# Tuning an antibody against a Bacteroidota phage envelope protein

The surface this antibody covered, on a phage envelope protein from Bacteroidota, mixed helices, strands and loops. One helix presented a row of polar and charged side chains, with aromatic residues nearby and a stretch of the protein's tail alongside.

Target sequence: MFTLDQINATHAKVKSGADFPQYVQDMKQLGVVAYEMYVTDGHARYVGVGQELRSEPVRPPQFIAVHGDKQALEHALSMHQRGQTDYPTFCRQAAEAGVEKWTTRTVELTCTYYDLQGQVLLVEAIPLPAGQ

Starting antibody variable domains: VH: QVQLVQSGAEVKKPGSSVKVSCKASGGTSSIYYDHWVRQAPGQGLEWMGGIDLSDGLTDYNQRFKGRVTITADESTSTAYMELSSLRSEDTAVYYCARSYSFHMILYPMEYWGQGTLVTVSS VL: DIVMTQTPLSLSVTPGQPASISCRSSQSYVNDMGISQIHWYLQKPGQSPQLLIYFASIRASGVPDRFSGSGSGTDFTLKISRVEAEDVGVYYCMQYMKVPYTFGQGTKLEIK

Co-folded model of the target and the binder:
């Protein structure tokens, strides 16, 4: 069984950002099958076999648009990737695009964005770590 | 593997325009960002701009204010860079290069075209 | 615009000896994922640039382990532990932190 302390220690190892694919592998080694980031208040949910942990909210709740808009989400991602927005701005734009959460699956190696109805807006493949 | 194949060398007169093409083999276009980088003879690399293929939005280096237009045609997997009001100082090799993105990360320019020499002379 | 300043601009190295190239950015900007969007490219004579190191420290596919990258904040370094003849060319650092993306001036590596 994994703990929030183990998860936080794994987060601390991802200092350069170069290690996101490795971070996913480290989470898998802890027994995390999936983890989710909730756009509303920034809390995370970590899921393993017979286990679930939740982090505390990190900001006041914000409204999520009732209809998912894939093109708006892709635009928000594009703007952020190009350095035009910071993370709080990305989260606001994701909320406006109707994103409730994104789920990282450690076995399937996917990052999936969902709307409030559980509909998939976007699925992305996670790259393998360098040297694999 | 992604291959980027550029159009051939061009000789242009001052005041005219040039449009360089960059055709990509394989992969989905929606995850890619296509860059244009030039290199004058004996000089370093200079980023001109790029286009995000997911939404068609462009970014430009202010140095080229209004002289550069970057477009893409998804049906032919071809990006274009047009440089107008050419000057002798625009004599350079023009490269296209391709990044891909994942989640909130733009990856570096891993794939480069062979370069297109544009010579501007009277 | 973020200015990338490389030193030295020219480097002449005896084969088998180490080399070190410094790159300094005019602004410190680490994205909210902790990623240093600093990349190194090598342009061999007559060739297109090729990716060498990305995210400050990760070697691109096929790059020998004698190449390493390090740094954070505004100061980044590329090291070659033992220079070989095939390493001749111009090395560029580049920032992807903020549009417009910018390269350093380049460092020409030669064998003496």
């Amino acid at each position: 069984m994994f703990t929030l302390d183990q998860i936080n220690a794994t987060h601390a190892k991802v200092k350069s950002g170069a290690d996101f694919p490795q971070y996913v592998q480290d989470m898998k080694q802890l027994g995390v099958v999936a983890y989710e980031m909730y756009v509303t208040d920034g809390h995370a949910r970590y899921v393993g076999v017979g286990q679930e942990l939740r982090s505390e909210p990190v900001r006041p709740p914000q409204f999520i648009a009732v209809h998912g808009d894939k093109q708006a989400l892709e635009h928000a991602l594009s703007m952020h990737q190009r350095g035009q927005t910071d993370y709080p701005t990305f989260c606001r734009q994701a909320a406006e695009a109707g994103v409730e959460k994104w789920t990282t699956r450690t076995v399937e190696l996917t990052c999936t964005y969902y709307d409030l109805q559980g509909q998939v807006l976007l699925v992305e493949a996670i790259p393998l770590p360098a040297g694999q | 593997q992604v291959q980027l194949v550029q159009s051939g060398a061009e000789v242009k007169k001052p005041g005219s325009s040039v449009k360089v093409s960059c055709k990509a083999s394989g992969g989905t276009s929606s995850i890619y960002y296509d860059h244009w980088v030039r290199q004058a003879p004996g000089q370093g690399l200079e980023w001109m701009g790029g286009i995000d293929l997911s939404d068609g939005l462009t970014d430009y280096n202010q140095r080229f204010k209004g002289r550069v237009t970057i477009t893409a045609d998804e049906s032919t997997s071809t990006a274009y860079m047009e440089l107008s009001s050419l000057r002798s100082e625009d004599t350079a090799v023009y490269y296209c290069a391709r990044s891909y993105s994942f989640h909130m990360i733009l990856y570096p320019m891993e794939y480069w075209g062979q370069g297109t020499l544009v010579t501007v002379s009277s | 615009d973020i200015v990338m300043t490389q030193t030295p601009l020219s480097l002449s190295v005896t084969p088998g000896q180490p080399a070190s190239i410094s790159c300094r950015s005019s602004q410190s900007y680490v994205n909210d994922m902790g990623i240093s969007q600093i990349h190194w490219y090598l342009q061999k004579p007559g060739q297109s640039p090729q990716l060498l190191i990305y995210f400050a420290s990760i070697r691109a596919s096929g790059v020998p382990d004698r190449f390493s990258g390090s740094g954070s904040g505004t100061d980044f370094t590329l090291k070659i532990s033992r220079v070989e003849a095939e390493d001749v060319g111009v090395y560029y650092c580049m920032q992807y932190m903020k549009v417009p993306y910018t390269f350093g001036q380049g460092t020409k590596l030669e064998i003496k």

Every structure and outcome here was computed, not measured in an assay. H: and L: mark the antibody's heavy and light chains, unprefixed residues belong to the target, and numbering runs sequentially along each chain. Each variant was built on the best design so far, called the parent sequence.

## H:S101K/H:Y107A/L:I35V

H:S101 grazed Q81, H:Y107 brushed P21 and P127, and L:I35 rested on G17. Following these changes, the complex showed severely impaired predicted binding, and the parent sequence stayed. No reliable pose emerged, so the contacts could not show which change was responsible.

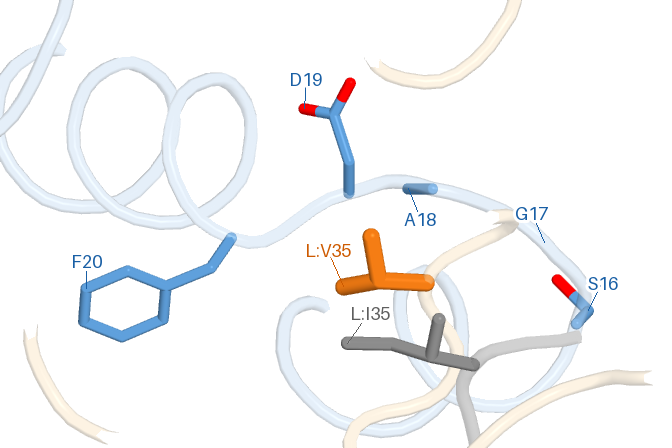
L:I35V near G17, A18 and D19, with the old side chain gray, the new one orange and target residues blue. Only one of the repeated predictions is pictured each time, with dashes for its possible hydrogen bonds; the text follows the consensus of the predictions, so the two can differ.

## H:F102R/H:H103D

H:F102 nestled among F20, C111 and the stretch from E124 to P127. H:H103 touched W102 and C111, hydrogen-bonded to Y113, and bonded through its backbone to Q81 and E124. The variant was predicted to bind far less avidly than the parent sequence and was dropped. It could not be placed with confidence. Putting charges into this largely nonpolar pocket was probably costly.

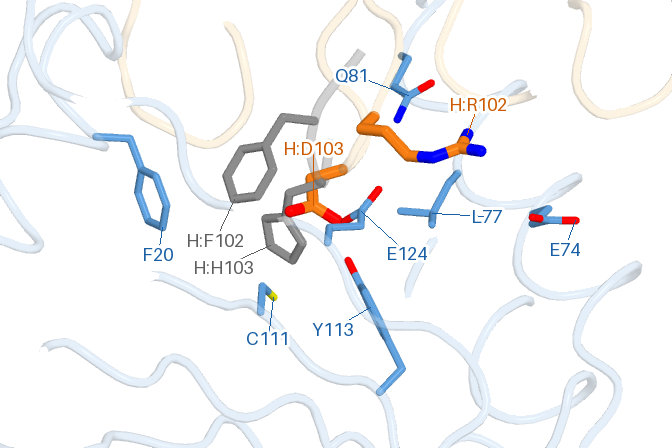
H:F102R/H:H103D laid onto the earlier design's pose, near F20, C111, Y113 and E124.

## H:I31R/L:Y96M

Neither original residue held a steady contact with the target. In the prediction, this variant came out far ahead and became the parent sequence. H:R31 lay against E124 and formed a salt bridge with it, while L:M96 made no lasting contact. A long, positive side chain reaching an acidic residue was the likelier explanation, although the changes were not tried separately.

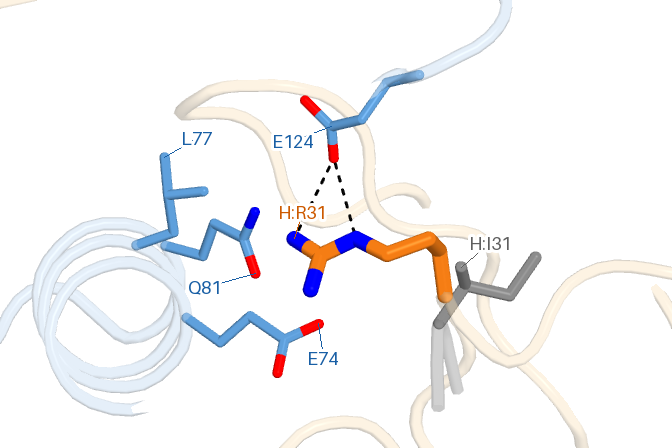
H:I31R with E74, L77, Q81 and E124.

## H:D55V

H:D55 hydrogen-bonded to H75 and S78 on the polar helix. Swapping in valine left the antibody a stronger predicted binder, and the change was carried forward. H:V55 leaned on E74, giving up those hydrogen bonds, and H:D52 lost its salt bridge with R82. Removing a negative charge near the acidic E74 may have outweighed these losses.

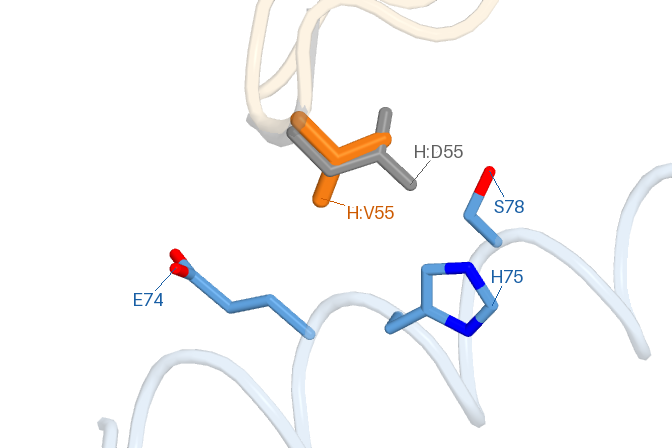
H:D55V beside E74, H75 and S78.

## H:S54Y/L:M33T

H:S54 only just reached E74, and L:M33 shared a backbone hydrogen bond with G17. Following these changes, modelled binding was essentially unchanged, so the parent sequence stood. H:Y54 touched and hydrogen-bonded to E74, but L:T33 had no steady contact, and nearby light-chain contacts slipped. Gains and losses may have cancelled.

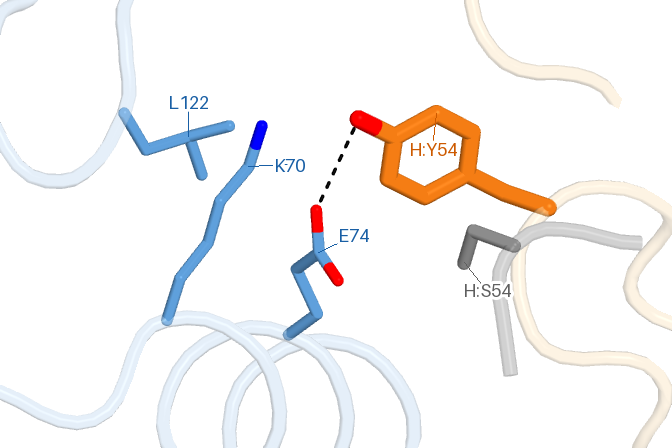
H:S54Y with K70, E74 and L122.

## H:R31W/H:F102R/H:M104L

H:R31 paired with E124, H:F102 filled its pocket, and H:M104 lay against H80, Y87 and F90. The variant was expected to bind much less avidly than the parent sequence and was set aside. H:W31 touched L122, H:R102 held only the backbone of A125, and H:L104 kept methionine's partners. Losing the salt bridge and the aromatic packing together probably explained the drop.

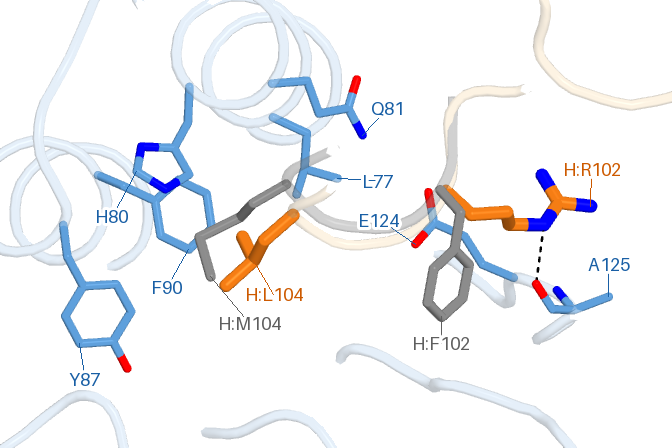
H:F102R/H:M104L among H80, Y87, F90 and A125.

## L:F55I

L:F55, in the second light-chain loop, sat against A18. The isoleucine variant came out level with the parent sequence in the prediction and was not kept. L:I55 touched D19 instead, suggesting that this edge of the site could accommodate different hydrophobic shapes.

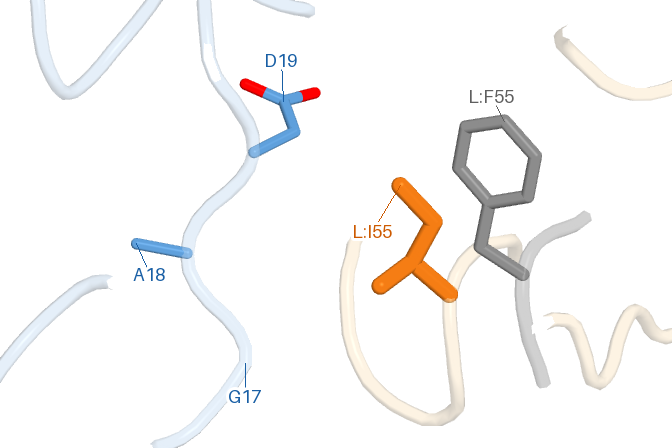
L:F55I near G17, A18 and D19.

## H:S101K/H:M104L/L:Y29S

H:S101 skimmed Q81 and E124, H:M104 contacted H80, Y87 and F90, and L:Y29 grazed G83. Swapping in these residues made the antibody a stronger predicted binder and gave a new parent sequence. H:K101 lay along Q81, H:L104 kept the aromatic contacts and added a backbone hydrogen bond to H80, and L:S29 had no stable contact. H:Y100 also bonded to the backbone of A125. The third heavy-chain loop may have seated better, though no single change could be credited.

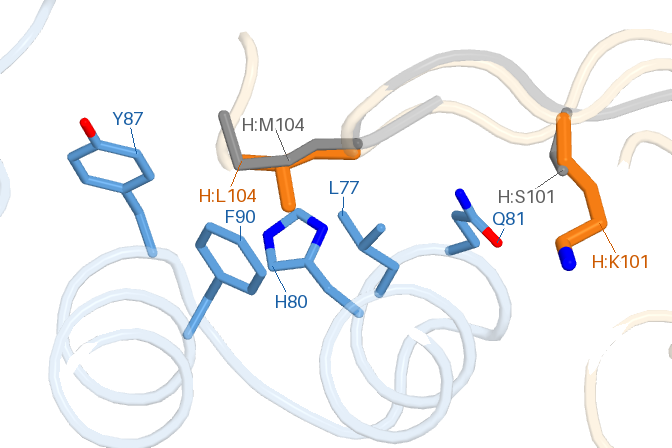
H:S101K/H:M104L with H80, Q81, Y87 and F90.

## L:F55M

L:F55 still rested on A18. Following the change to methionine, the complex showed about the same computed binding, and phenylalanine stayed. L:M55 also touched A18, so this contact apparently did not need a ring.

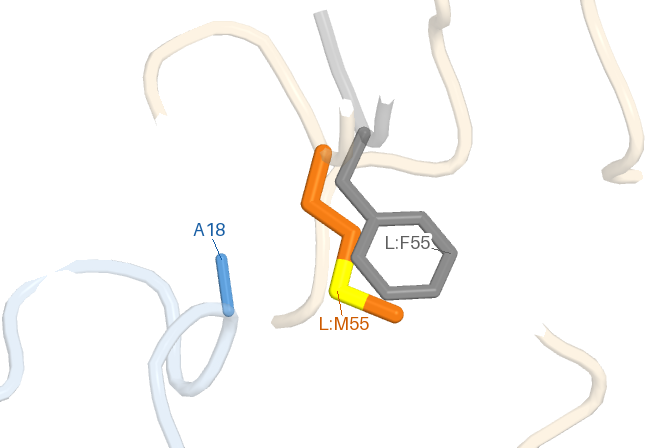
L:F55M beside A18.

## H:H103V

The ring of H:H103 lay against W102 and Y113 and hydrogen-bonded to the latter. The valine variant was predicted to bind less avidly than the parent sequence and was discarded. H:V103 kept the backbone bonds to Q81 and E124 and touched C111, but lost both aromatic partners. It was probably too short to reach them.

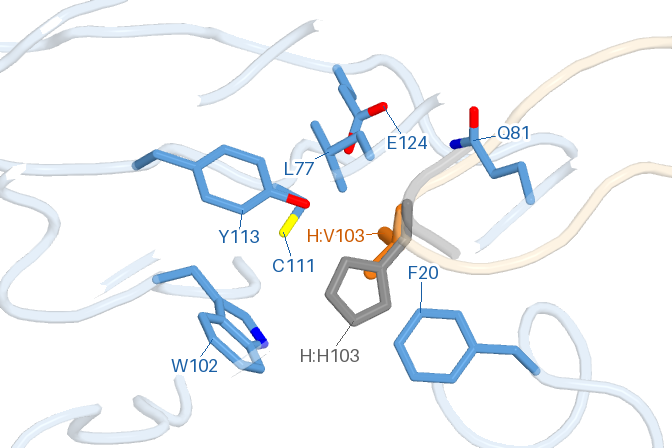
H:H103V among W102, C111, Y113 and E124.

## H:H103Y

Here tyrosine replaced the same histidine beside W102 and Y113. In the prediction it finished level with the parent sequence, which was retained. H:Y103 kept the backbone bonds and the W102 contact but let go of Y113. Taken with valine, this suggested that a ring against W102 mattered more than the hydrogen bond to Y113.

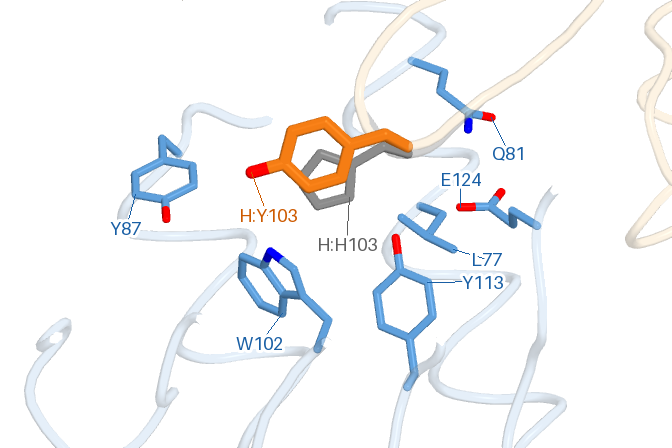
H:H103Y with Q81, W102, Y113 and E124.

## H:S29F/H:Y100K/H:K101G

H:S29 had no regular partner, H:Y100 touched P127 and bonded to the backbone of A125, and H:K101 lay along Q81. Swapping in the new residues left an about equally good predicted binder, which was not adopted. H:F29 found no steady contact, while H:K100 and H:G101 only brushed the target. New packing elsewhere, including H:D59 on R82 and L:D32 on Y87, may have compensated.

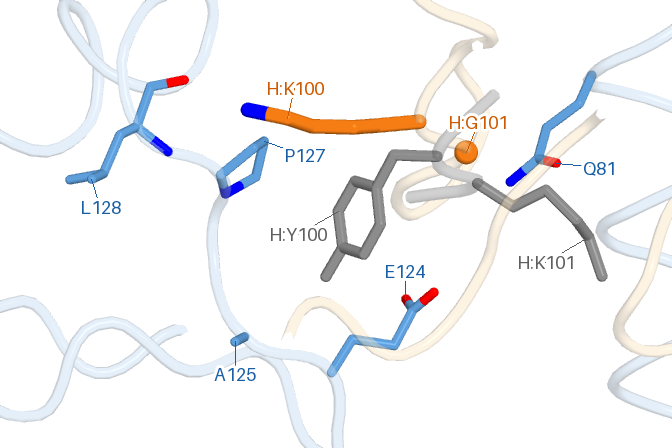
H:Y100K/H:K101G near Q81, E124, A125 and P127.

## H:D59Q/H:F102N/L:Y101D

H:D59 formed a salt bridge with R82, L:Y101 grazed that same arginine, and H:F102 occupied the pocket by F20 and I126. Following these changes, predicted binding was impaired, and the parent sequence remained. L:D101 took over the salt bridge, and H:Q59 rested on R82. H:N102 only hydrogen-bonded to the backbone of A125. Since R82 still had an acidic partner, the vacated pocket was the likeliest cause.

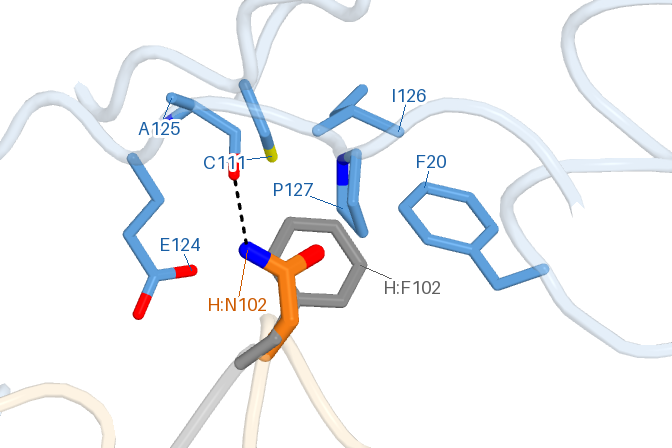
H:F102N among F20, C111, A125, I126 and P127.

## H:V55R/H:H103Y/L:M97Q

H:V55 touched E74, H:H103 engaged W102 and Y113, and L:M97 had no consistent contact. The variant was expected to bind less avidly than the parent sequence and was not kept. H:R55 lay against Q71 and E74 without a salt bridge, H:Y103 touched and hydrogen-bonded to W102, and L:Q97 skimmed G83. Tyrosine alone had been neutral, pointing to the other changes or their combination, but the contacts gave no clear explanation.

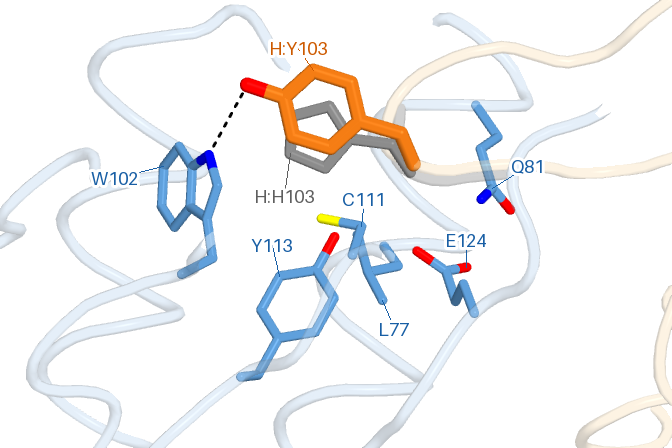
H:H103Y beside W102, C111 and Y113.

## H:K101G/H:L104P

H:K101 contacted Q81, while H:L104 sat among H80, Y87 and F90. This variant came out far behind the parent sequence in the prediction and was dropped. H:G101 scarcely reached the target. H:P104 kept the backbone bond to H80 but lost the side-chain packing, and H:H103 lost its backbone bond to Q81. Glycine had been tolerated in another combination, so the short, rigid proline was the stronger suspect.

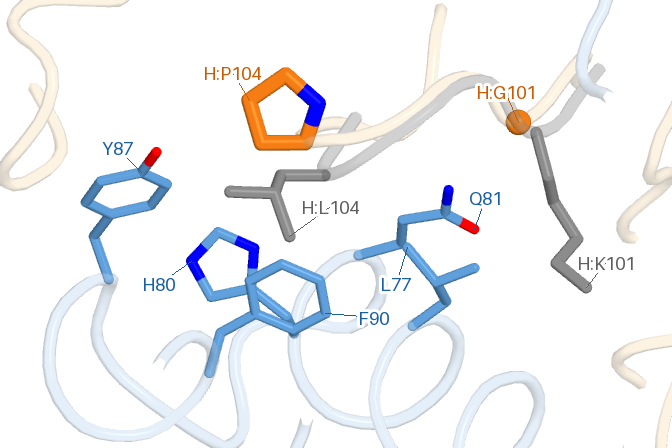
H:K101G/H:L104P with H80, Q81, Y87 and F90.

## H:H103S/L:D32L

H:H103 lay against W102 and Y113, while L:D32 touched D86 and hydrogen-bonded to H80 and the backbone of Y87. Swapping in serine and leucine left a much weaker predicted binder, so neither was kept. H:S103 retained only its backbone bonds, and L:L32 touched D86 and Y87 without hydrogen bonding. The missing ring and the missing polar contacts may both have contributed.

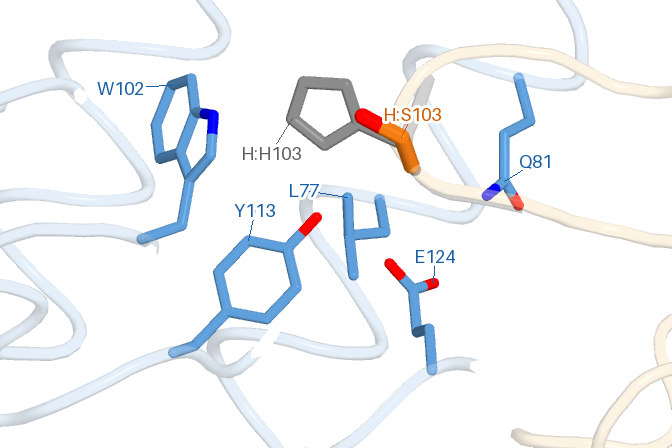
H:H103S near Q81, W102, Y113 and E124.

## H:I31R/H:D55V/H:S101K/H:M104L/L:Y29S/L:Y96M

The best design overall carried these changes. It ranked far above the start, with a confidently predicted interface.

Its sequence: VH: QVQLVQSGAEVKKPGSSVKVSCKASGGTSSRYYDHWVRQAPGQGLEWMGGIDLSVGLTDYNQRFKGRVTITADESTSTAYMELSSLRSEDTAVYYCARSYKFHLILYPMEYWGQGTLVTVSS VL: DIVMTQTPLSLSVTPGQPASISCRSSQSSVNDMGISQIHWYLQKPGQSPQLLIYFASIRASGVPDRFSGSGSGTDFTLKISRVEAEDVGVYYCMQMMKVPYTFGQGTKLEIK

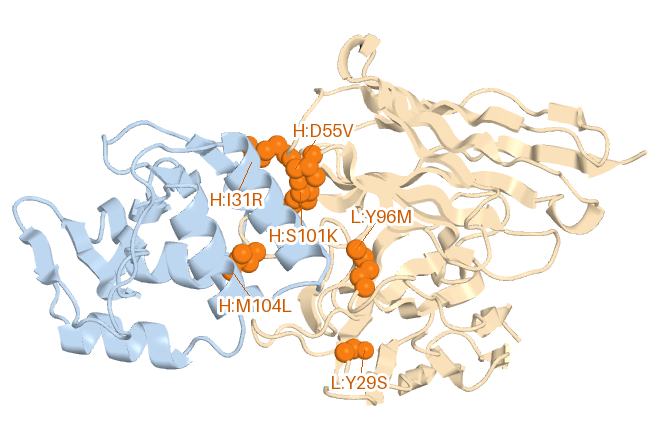
The whole final complex, with the target pale blue, the antibody pale orange and side chains that differ from the start as orange spheres.

## What this target wants from a binder

The predictions favored an interface built around the third heavy-chain loop. They preferred phenylalanine at H:102, among F20, C111 and I126, and a histidine or tyrosine ring at H:103, against W102. At H:104, leucine or methionine supplied hydrophobic bulk against H80, Y87 and F90.

Around that core, they favored arginine at H:31 near E124 and valine over aspartate at H:55 near E74. The best design also kept L:D32 hydrogen-bonded to H80 and an acidic partner for R82. L:55 accepted other hydrophobic side chains, and H:100 and H:101 tolerated a joint replacement.

The predictions argued against charged or polar replacements at H:102, small side chains at H:103, proline at H:104 and leucine at L:32. Among these, only H:H103V was tried alone, so the other cautions rested on combined changes.